# Designing a nanobody against a salmonid pyrin domain

The target is a pyrin domain-containing protein from Salmoninae, and the sequence used here may be only one domain of it. Pyrin domains are compact helical bundles that typically pair with one another in inflammasome signaling.

Target: MIIVVFHCLDVSRSYNAWIGILRRLLATLEELVTDELKMFQWFLNQNVLEGFSSIPSSRLENADRQDTVDKMVETYGPEGAVKISLEILRKMDQNNLAENLIICP

The binder is a nanobody whose three loops, CDR1 to CDR3, make most of the contact.

Starting nanobody: QVQLQESGGGLVQAGGSLRLSCAASGSTISTYPVGWYRQAPGKQRELVAVIVFRFTNYADSVKGRFTISRDNAKNTVYLQMDSLRPEDTAVYYCNAADAYRGGIGYWGQGTQVTVSS

Backbone model:
């Protein structure tokens, strides 16, 4: 279920919401240790997430957490980056991180 | 540090067009969210357009008439303003936000747009 900040129609809200999304995605990936970040990036490269194109391995090679957020937002947009992050975190059994991402607007 | 310079403002007849530029120096803003704001005399500053990478959004008052775009090779964000109306008269400012480093953005000095009837 997609219930995040996608209901904000005011342009002022969408600008602030988009900045907040970038910060929250970074904070979320900063909770992952190195091996978990690599697994997260592996899921981004896989064509197993329905509705989302994969990110090629060359674009994720040596990417840190900030680079990874930038690539997701560049590829999927701010709202799409939240959606795909939720799916990946759940597949990684990182349910606390996924829940935190959903609750915050 | 990032410095922003707006340009392209001026006097134009209603129905006309202008293209504003927000040129950045000091550092690239290619990954920064960028917003165009405007402030008419005696009114609050309002956001009219925003861009993050290729994704954009607009205030209802300017949808269909204004287009925000970015050219990362030139480190510049543009606001194409078509079908201008006297109510579009304002000082236009760009803001670039370093979302990962505190969220306080960089502002330009503004460029005046005056639309005569």
């Amino acid at each position: 279920m997609i219930i995040v900040v996608f209901h904000c129609l005011d342009v002022s809200r969408s600008y602030n919401a988009w900045i907040g999304i970038l910060r929250r995605l970074l904070a979320t990936l900063e909770e992952l240790v190195t091996d978990e970040l690599k697994m997260f990036q592996w899921f981004l490269n896989q064509n197993v997430l329905e509705g989302f194109s994969s990110i090629p391995s060359s674009r994720l090679e040596n990417a840190d957490r900030q680079d990874t957020v930038d690539k997701m937002v560049e590829t999927y947009g701010p709202e799409g980056a939240v959606k795909i992050s939720l799916e990946i975190l759940r597949k990684m059994d990182q349910n606390n991180l996924a829940e935190n991402l959903i609750i915050c607007p | 540090q990032v410095q922003l310079q707006e340009s392209g403002g001026g006097l134009v007849q209603a129905g006309g067009s202008l293209r504003l530029s927000c040129a950045a120096s000091g550092s690239t803003i290619s990954t920064y969210p960028v917003g165009w704001y405007r402030q008419a005399p005696g009114k609050q500053r309002e956001l009219v357009a925003v861009i993050v990478f290729r994704f954009t959004n607009y205030a209802d008052s300017v949808k269909g008439r204004f287009t925000i775009s970015r050219d990362n090779a030139k480190n510049t964000v543009y606001l194409q303003m078509d079908s201008l109306r006297p109510e579009d008269t304002a000082v236009y400012y760009c803001n670039a936000a370093d979302a990962y480093r505190g969220g306080i953005g960089y502002w330009g000095q503004g460029t005046q747009v005056t639309v005569s009837s």

Both chains are numbered sequentially from their first residue. The structures here are computer predictions, and each outcome is a score computed at the predicted interface, not a laboratory measurement.

The target site is mostly helical. One stretch runs from V11 to L26, with Y15, W18, I19 and L22 offering aromatic and greasy surface and R23 a positive charge. A second runs from Q66 to P78, where V69 and V73 sit among the acidic D70 and E74. In the starting nanobody, CDR1 and CDR3 meet around target Y15, CDR2 lies across W18 toward P78, and Y100 in CDR3 reaches L22, L26 and D70.

## 1. A59→G / N95→G / Y100→L

In CDR2, A59 only grazes target V11. In CDR3, N95 hydrogen bonds to target Y15 through both backbone and side chain, while Y100 packs against L22, L26, Q66, V69 and D70 and hydrogen bonds to D70. This design scores far below the baseline, which stays in place. The prediction settles on no reliable arrangement, so there are no new contacts to read. Glycine has no side chain to replace the asparagine's hydrogen bond, and leucine lacks the tyrosine's ring and hydroxyl; either could contribute.

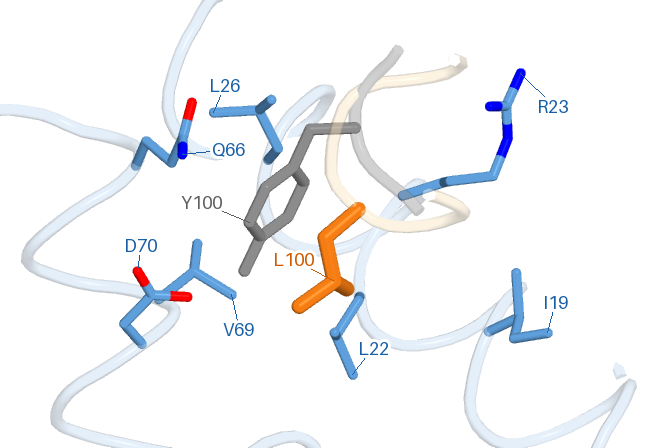
Close-up of Y100→L laid onto the earlier design's pose, with the old side chain gray, the new one orange and target residues including L22, L26, V69 and D70 blue. Dashes in these pictures mark polar contacts in a single prediction; the text follows the consensus of the predictions, so the two can differ.

## 2. N57→D / A97→D / Y100→F

N57 in CDR2 packs against target V11 and hydrogen bonds to S14. In CDR3, A97 rests on I19, and Y100 has the contacts described above. Predicted binding is much weaker, and the baseline is kept. D57 forms a salt bridge with target R13 and touches W18, but loses V11 and S14. D97 lies against Y15 and I19, and F100 keeps only L22, L26 and V69. The cost may come partly from placing the charge of D97 against greasy I19, though the edits are not separated.

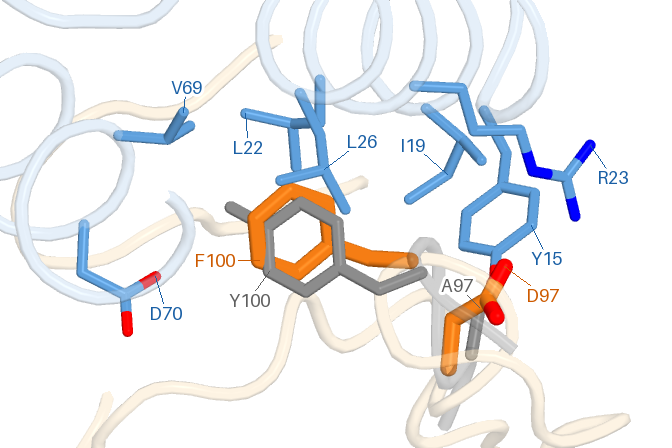
Close-up of Y100→F and A97→D, with target residues including Y15, I19, L26 and D70.

## 3. V52→F / F53→I / N57→F

All three positions are in CDR2. V52 packs against target W18, F53 covers D70, V73 and E74, and N57 contacts V11 and hydrogen bonds to S14. The prediction puts this design far behind the baseline, which is retained. No dependable pose emerges, so the new contacts are unknown. Two added phenyl rings may simply be too bulky for this part of the interface, but the combination hides which edit matters most.

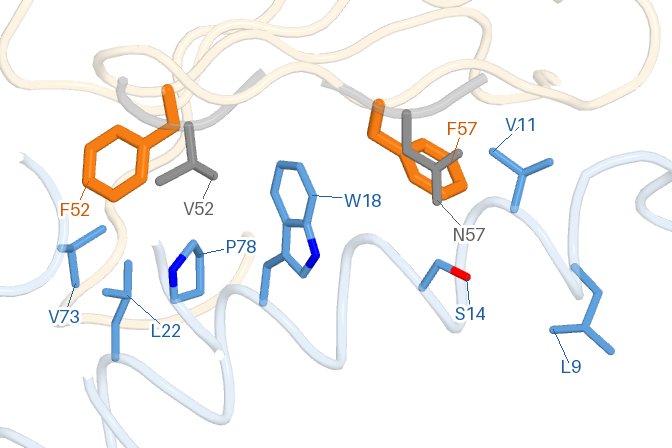
Close-up of N57→F and V52→F, with target residues including V11, S14, W18 and V73.

## 4. A96→Y / R101→E / G103→D

These CDR3 residues make no lasting contact with the target in the baseline. The design ranks much lower, so the baseline is unchanged. Y96 now brushes target Y15, D103 brushes R23, and E101 still touches nothing. Elsewhere, V52 picks up V73 and P78, while T31 loses D70 and L47 loses V11; N57 trades V11 for W18. These modest exchanges do not explain so large a drop.

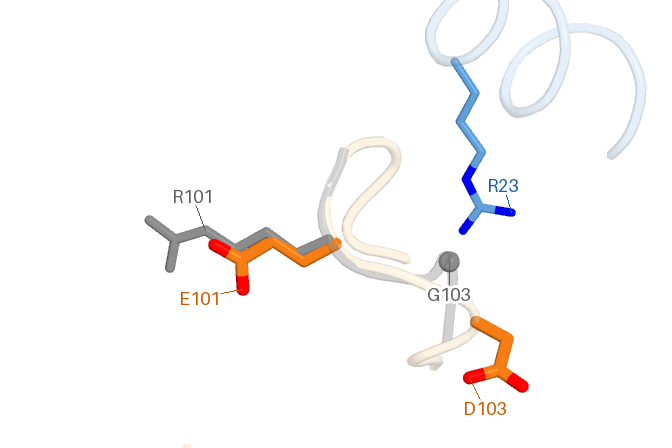
Close-up of G103→D and R101→E beside target R23.

## 5. V52→L / G103→A / I104→T

V52 in CDR2 packs against target W18, while G103 and I104, at the end of CDR3, have no lasting target contact. This design scores above the baseline and replaces it. L52 keeps W18 and adds V73, A103 grazes R23, and T104 remains free of the target. Leucine's longer greasy side chain plausibly helps by covering more of the surface, although the gain belongs to the three edits together.

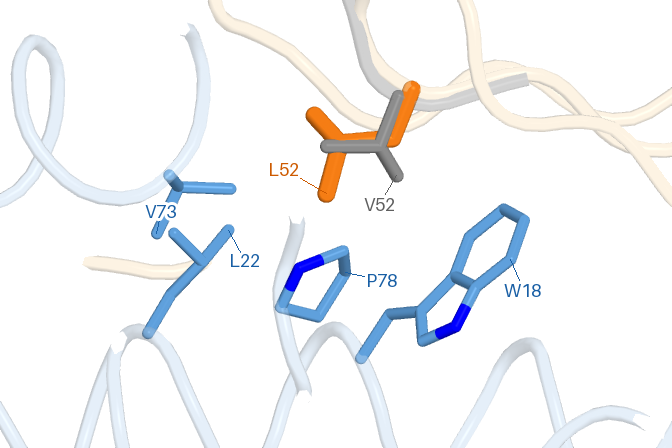
Close-up of V52→L, with target residues W18, L22, V73 and P78.

## 6. T31→Y / V34→L

Both edits are in CDR1. T31 packs against target D70, and V34 just reaches Y15. The pair is computed to be unfavorable, by a clear but not extreme margin, and the baseline holds. Y31 still meets D70 and L34 still grazes Y15, but the backbone hydrogen bond from N95 to target Y15 disappears. Larger side chains in CDR1 may disturb that neighboring contact.

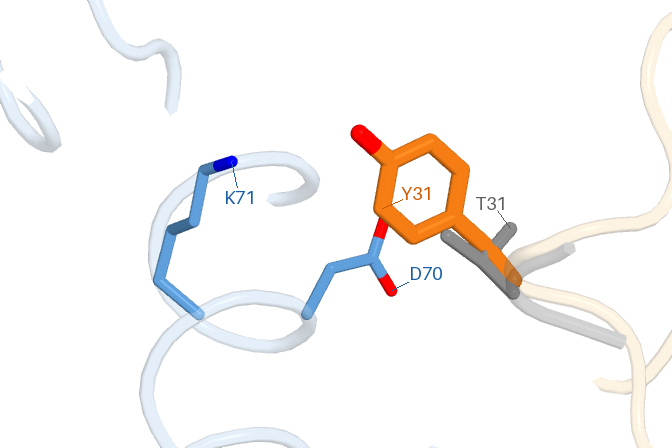
Close-up of T31→Y, with target residues D70 and K71.

## 7. T31→L / L52→I / F53→N

T31 in CDR1 packs against target D70. In CDR2, L52 covers W18 and V73, and F53 covers D70, V73 and E74. Predicted binding is far weaker than the baseline's, so none of the edits is carried forward. The model offers no pose worth interpreting. Replacing the large, greasy F53 with a small polar asparagine is a likely contributor, but not an isolated one.

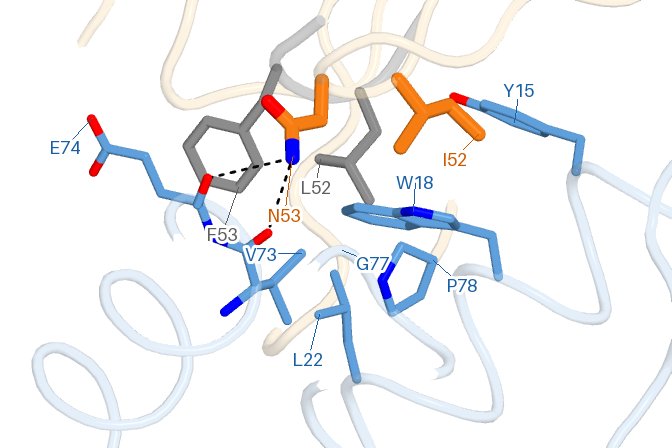
Close-up of L52→I and F53→N, with target residues including W18, V73, E74 and P78.

## 8. L52→I / F53→I

The same two CDR2 residues change here, again starting from L52 on target W18 and V73 and F53 on D70, V73 and E74. The design comes out far behind in the prediction, and the baseline remains. I52 touches Y15 and W18 but gives up V73; I53 keeps V73 but gives up D70 and E74. V50 also loses W18, and N95 loses its backbone hydrogen bond to Y15. The branched, smaller isoleucines seem to cover this surface less well.

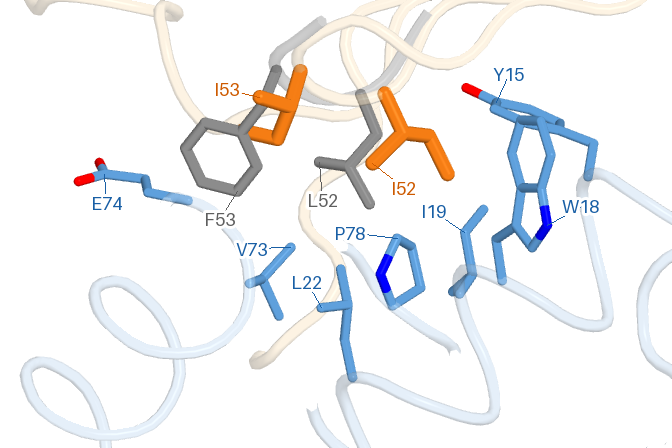
Close-up of L52→I and F53→I, with target residues including Y15, W18, V73 and E74.

## 9. G35→Y / A96→D

G35, in CDR1, makes a backbone hydrogen bond to target Y15, and A96, in CDR3, grazes the same residue. This design ranks far below the baseline, which stands. No trustworthy pose is found. Placing a large tyrosine side chain where glycine has none probably crowds the interface, although A96→D also adds a charge nearby.

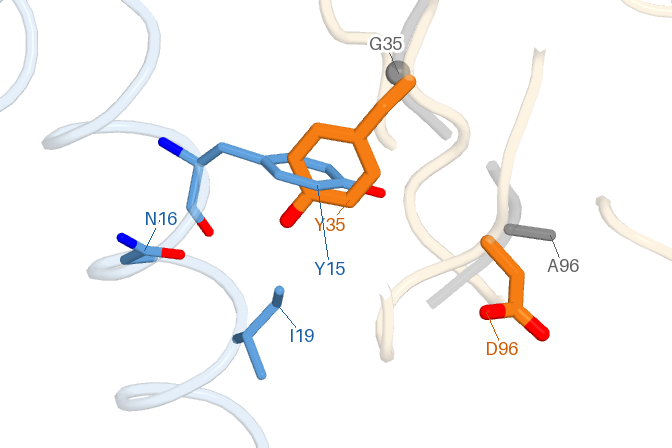
Close-up of G35→Y and A96→D laid onto the earlier design's pose, with target residues Y15, N16 and I19.

## 10. L52→I / F55→L / A99→V

In CDR2, L52 packs against target W18 and V73, and F55 against W18, G77 and P78. In CDR3, A99 rests on I19 and L22 and makes a backbone hydrogen bond to R23. The combination is computed to be highly unfavorable, leaving the baseline as it was. I52 exchanges V73 for P78, L55 keeps P78 but leaves W18 and G77 for F6, and V99 loses its hydrogen bond to R23. N95's backbone bond to Y15 goes too. Losing the aromatic ring at 55 may weaken the hold on W18, but all three edits are suspects.

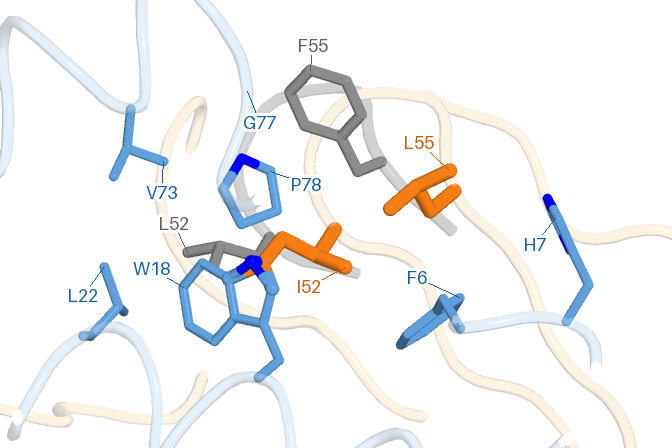
Close-up of F55→L and L52→I, with target residues including F6, W18, V73 and P78.

## 11. R54→Q / F55→Y

Both edits are in CDR2. In the current baseline R54 has no lasting target contact, and F55 packs against target W18, G77 and P78. This design ranks higher and becomes the baseline. The Q54 side chain hydrogen bonds to the backbone of E74. Y55 keeps its packing, adds E74, and hydrogen bonds to the backbone of E74 and G77. Exchanging an idle charged side chain for a neutral one that finds a polar partner is one plausible source of the gain; the edits are not tested apart.

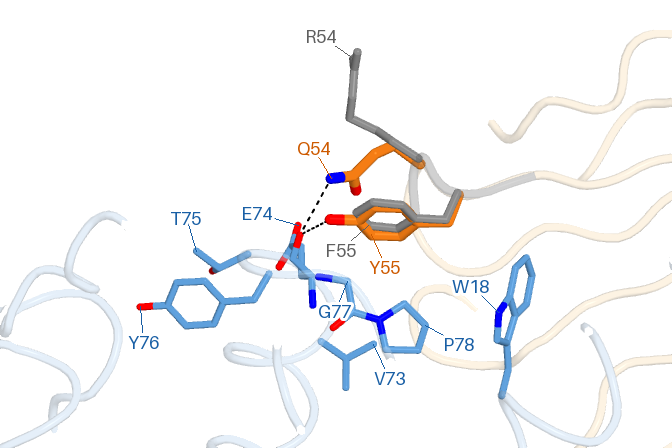
Close-up of F55→Y and R54→Q, with target residues including W18, E74, G77 and P78.

## 12. V50→I / L52→W / A97→W

V50 in CDR2 packs against target V11, Y15 and W18, its neighbor L52 against W18, L22 and V73, and A97 in CDR3 against I19. The design scores far below the baseline, which is kept. I50 adds S14, W52 adds P78, and W97 still meets I19. But A99 loses both I19 and its backbone hydrogen bond to R23, and Y100 loses L22. The bulk of the two tryptophans may push neighboring CDR3 contacts away.

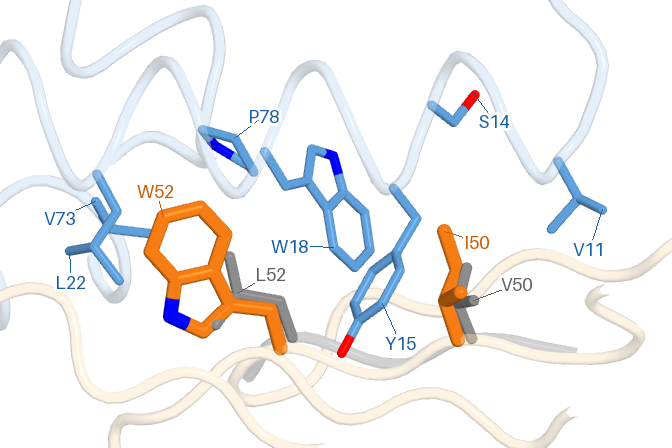
Close-up of L52→W and V50→I, with target residues including V11, Y15, W18 and V73.

## 13. A97→V / G102→D / G105→E

All three are in CDR3. A97 packs against target I19, G102 makes a backbone hydrogen bond to R23, and G105 has no lasting contact. Predicted binding is stronger, and this design is the new baseline. V97 covers Y15 as well as I19, D102 forms a salt bridge with R23, and E105 stays clear of the target. Y100 gains packing against D70 and A103 against R23, while A99 loses I19. Opposite charges at D102 and R23 offer a reasonable explanation, with V97's added greasy surface a possible partner.

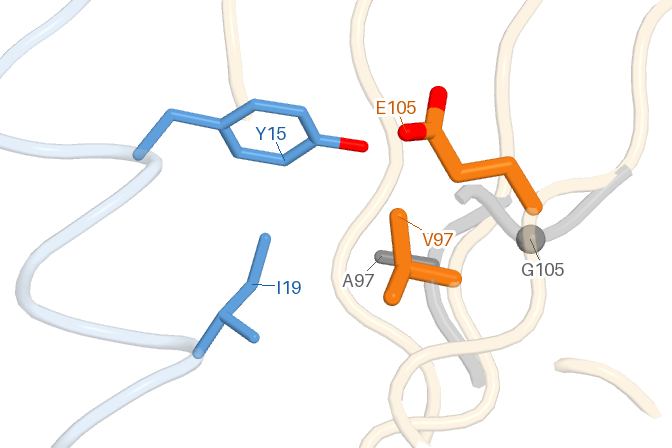
Close-up of A97→V and G105→E, with target residues Y15 and I19.

## 14. V34→G / A99→K

V34 in CDR1 grazes target Y15; A99 in CDR3 packs against L22 and makes a backbone hydrogen bond to R23. The prediction places this design far behind, and the baseline is unchanged. G34 still grazes Y15. K99 keeps both earlier contacts and adds a salt bridge with D70, while D98 and R101 gain backbone hydrogen bonds to R23. Against that, P33 loses its packing and backbone hydrogen bond to Y15, and T31 loses D70. Lysine also brings a positive charge near R23, which may add to the cost.

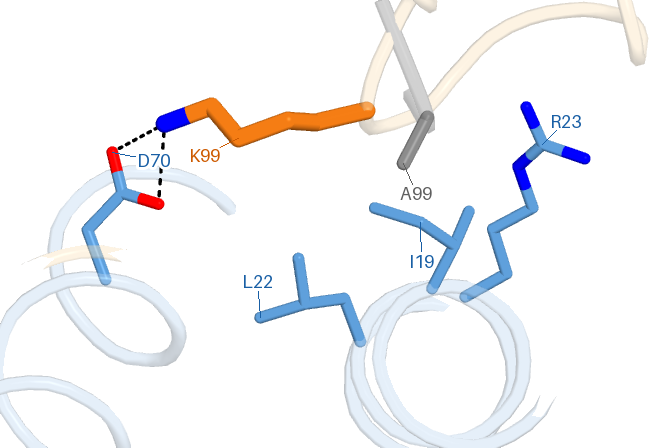
Close-up of A99→K, with target residues I19, L22, R23 and D70.

## 15. P33→M / I51→V

In CDR1, P33 packs against target Y15, I19 and L22 and makes a backbone hydrogen bond to Y15. In CDR2, I51 grazes W18. The design ranks lower, a plain loss, and the baseline stays. M33 reaches W18 but gives up L22 and the hydrogen bond; V51 no longer reaches the target. G35 also loses its backbone bond to Y15, and V50 loses W18. Methionine's flexible side chain may be a poorer fit than compact proline.

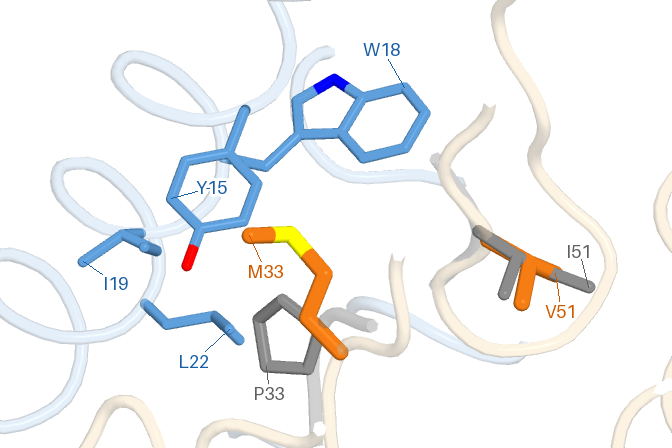
Close-up of P33→M and I51→V, with target residues Y15, W18, I19 and L22.

## 16. Y55→F / Y58→F / Y100→F

Three tyrosines lose their hydroxyls. In CDR2, Y55 packs against target W18, E74, G77 and P78 and hydrogen bonds to the backbone of E74 and G77, while Y58 grazes V11. In CDR3, Y100 packs against L22, L26, Q66, V69 and D70 and hydrogen bonds to D70. The design scores level with the baseline, which is retained. F55 keeps W18, G77 and P78, F58 still grazes V11, and F100 keeps all its packing; the hydrogen bonds are gone. The rings may therefore matter more here than the hydroxyls, unless opposing effects cancel.

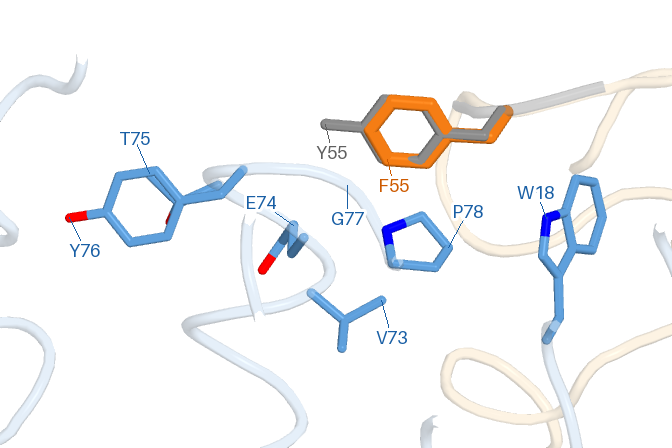
Close-up of Y55→F, with target residues including W18, E74, G77 and P78.

## 17. T31→K / V97→Y / A99→I

T31 in CDR1 packs against target D70. In CDR3, V97 covers Y15 and I19, and A99 packs against L22 with a backbone hydrogen bond to R23. Predicted binding is much weaker, so the baseline stands. K31 forms salt bridges with D67 and D70, but Y97 loses Y15 and I99 loses its hydrogen bond. G35 and N95 lose their backbone bonds to Y15, and Y100 loses L22. The larger CDR3 side chains may crowd the interface, outweighing the new charge pairing.

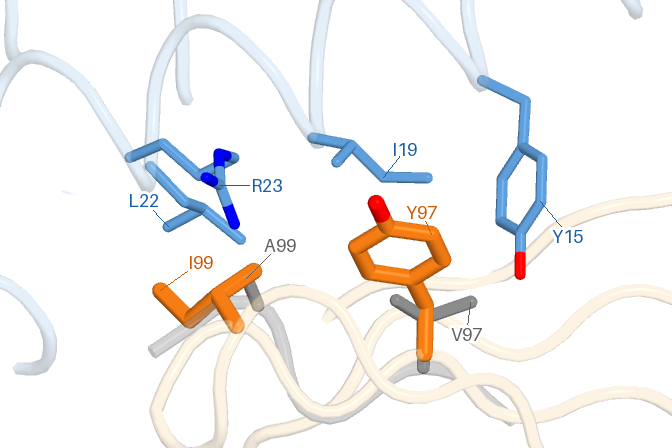
Close-up of A99→I and V97→Y, with target residues Y15, I19, L22 and R23.

## The best design and what this target wants

The best design is the one reached with A97→V / G102→D / G105→E, which also carries V52→L, G103→A, I104→T, R54→Q and F55→Y. It is predicted to be far better than the starting nanobody.

Final nanobody: QVQLQESGGGLVQAGGSLRLSCAASGSTISTYPVGWYRQAPGKQRELVAVILFQYTNYADSVKGRFTISRDNAKNTVYLQMDSLRPEDTAVYYCNAVDAYRDATEYWGQGTQVTVSS

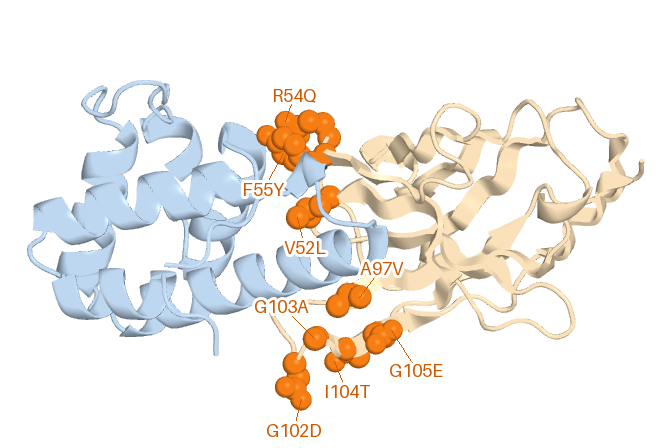
The whole final complex, with the target pale blue, the binder pale orange and the side chains that differ from the start shown as orange spheres.

The predictions favor a binder that closes snugly around target Y15 and W18. Compact P33 and G35 suit the CDR1 side, and N95 supplies hydrogen bonds to Y15; every replacement tried at these positions falls behind, always alongside another edit. In CDR2, position 52 favors leucine: isoleucine, phenylalanine and tryptophan all appear only in losing combinations. Position 53 favors phenylalanine over isoleucine or asparagine, and N57 over aspartate or phenylalanine. Position 55 seems to need an aromatic ring, with tyrosine and phenylalanine close to interchangeable.

In CDR3, position 97 favors a small greasy residue, valine in the best design, over a charged or large aromatic one. Position 99 favors alanine; valine, isoleucine and lysine all sit in designs that fall far behind. Y100 fills the surface between L22 and D70, and phenylalanine appears tolerated there. An acidic residue at 102 can pair with target R23, and glutamine at 54 can reach the backbone of E74, though both arrived with other edits.

What to avoid is bulk near Y15 and reliance on new salt bridges alone: D57, K99 and K31 each gain one, yet their designs rank far lower. Since most edits were tested in groups, these are preferences to test one at a time, and whether any of these designs binds remains unknown.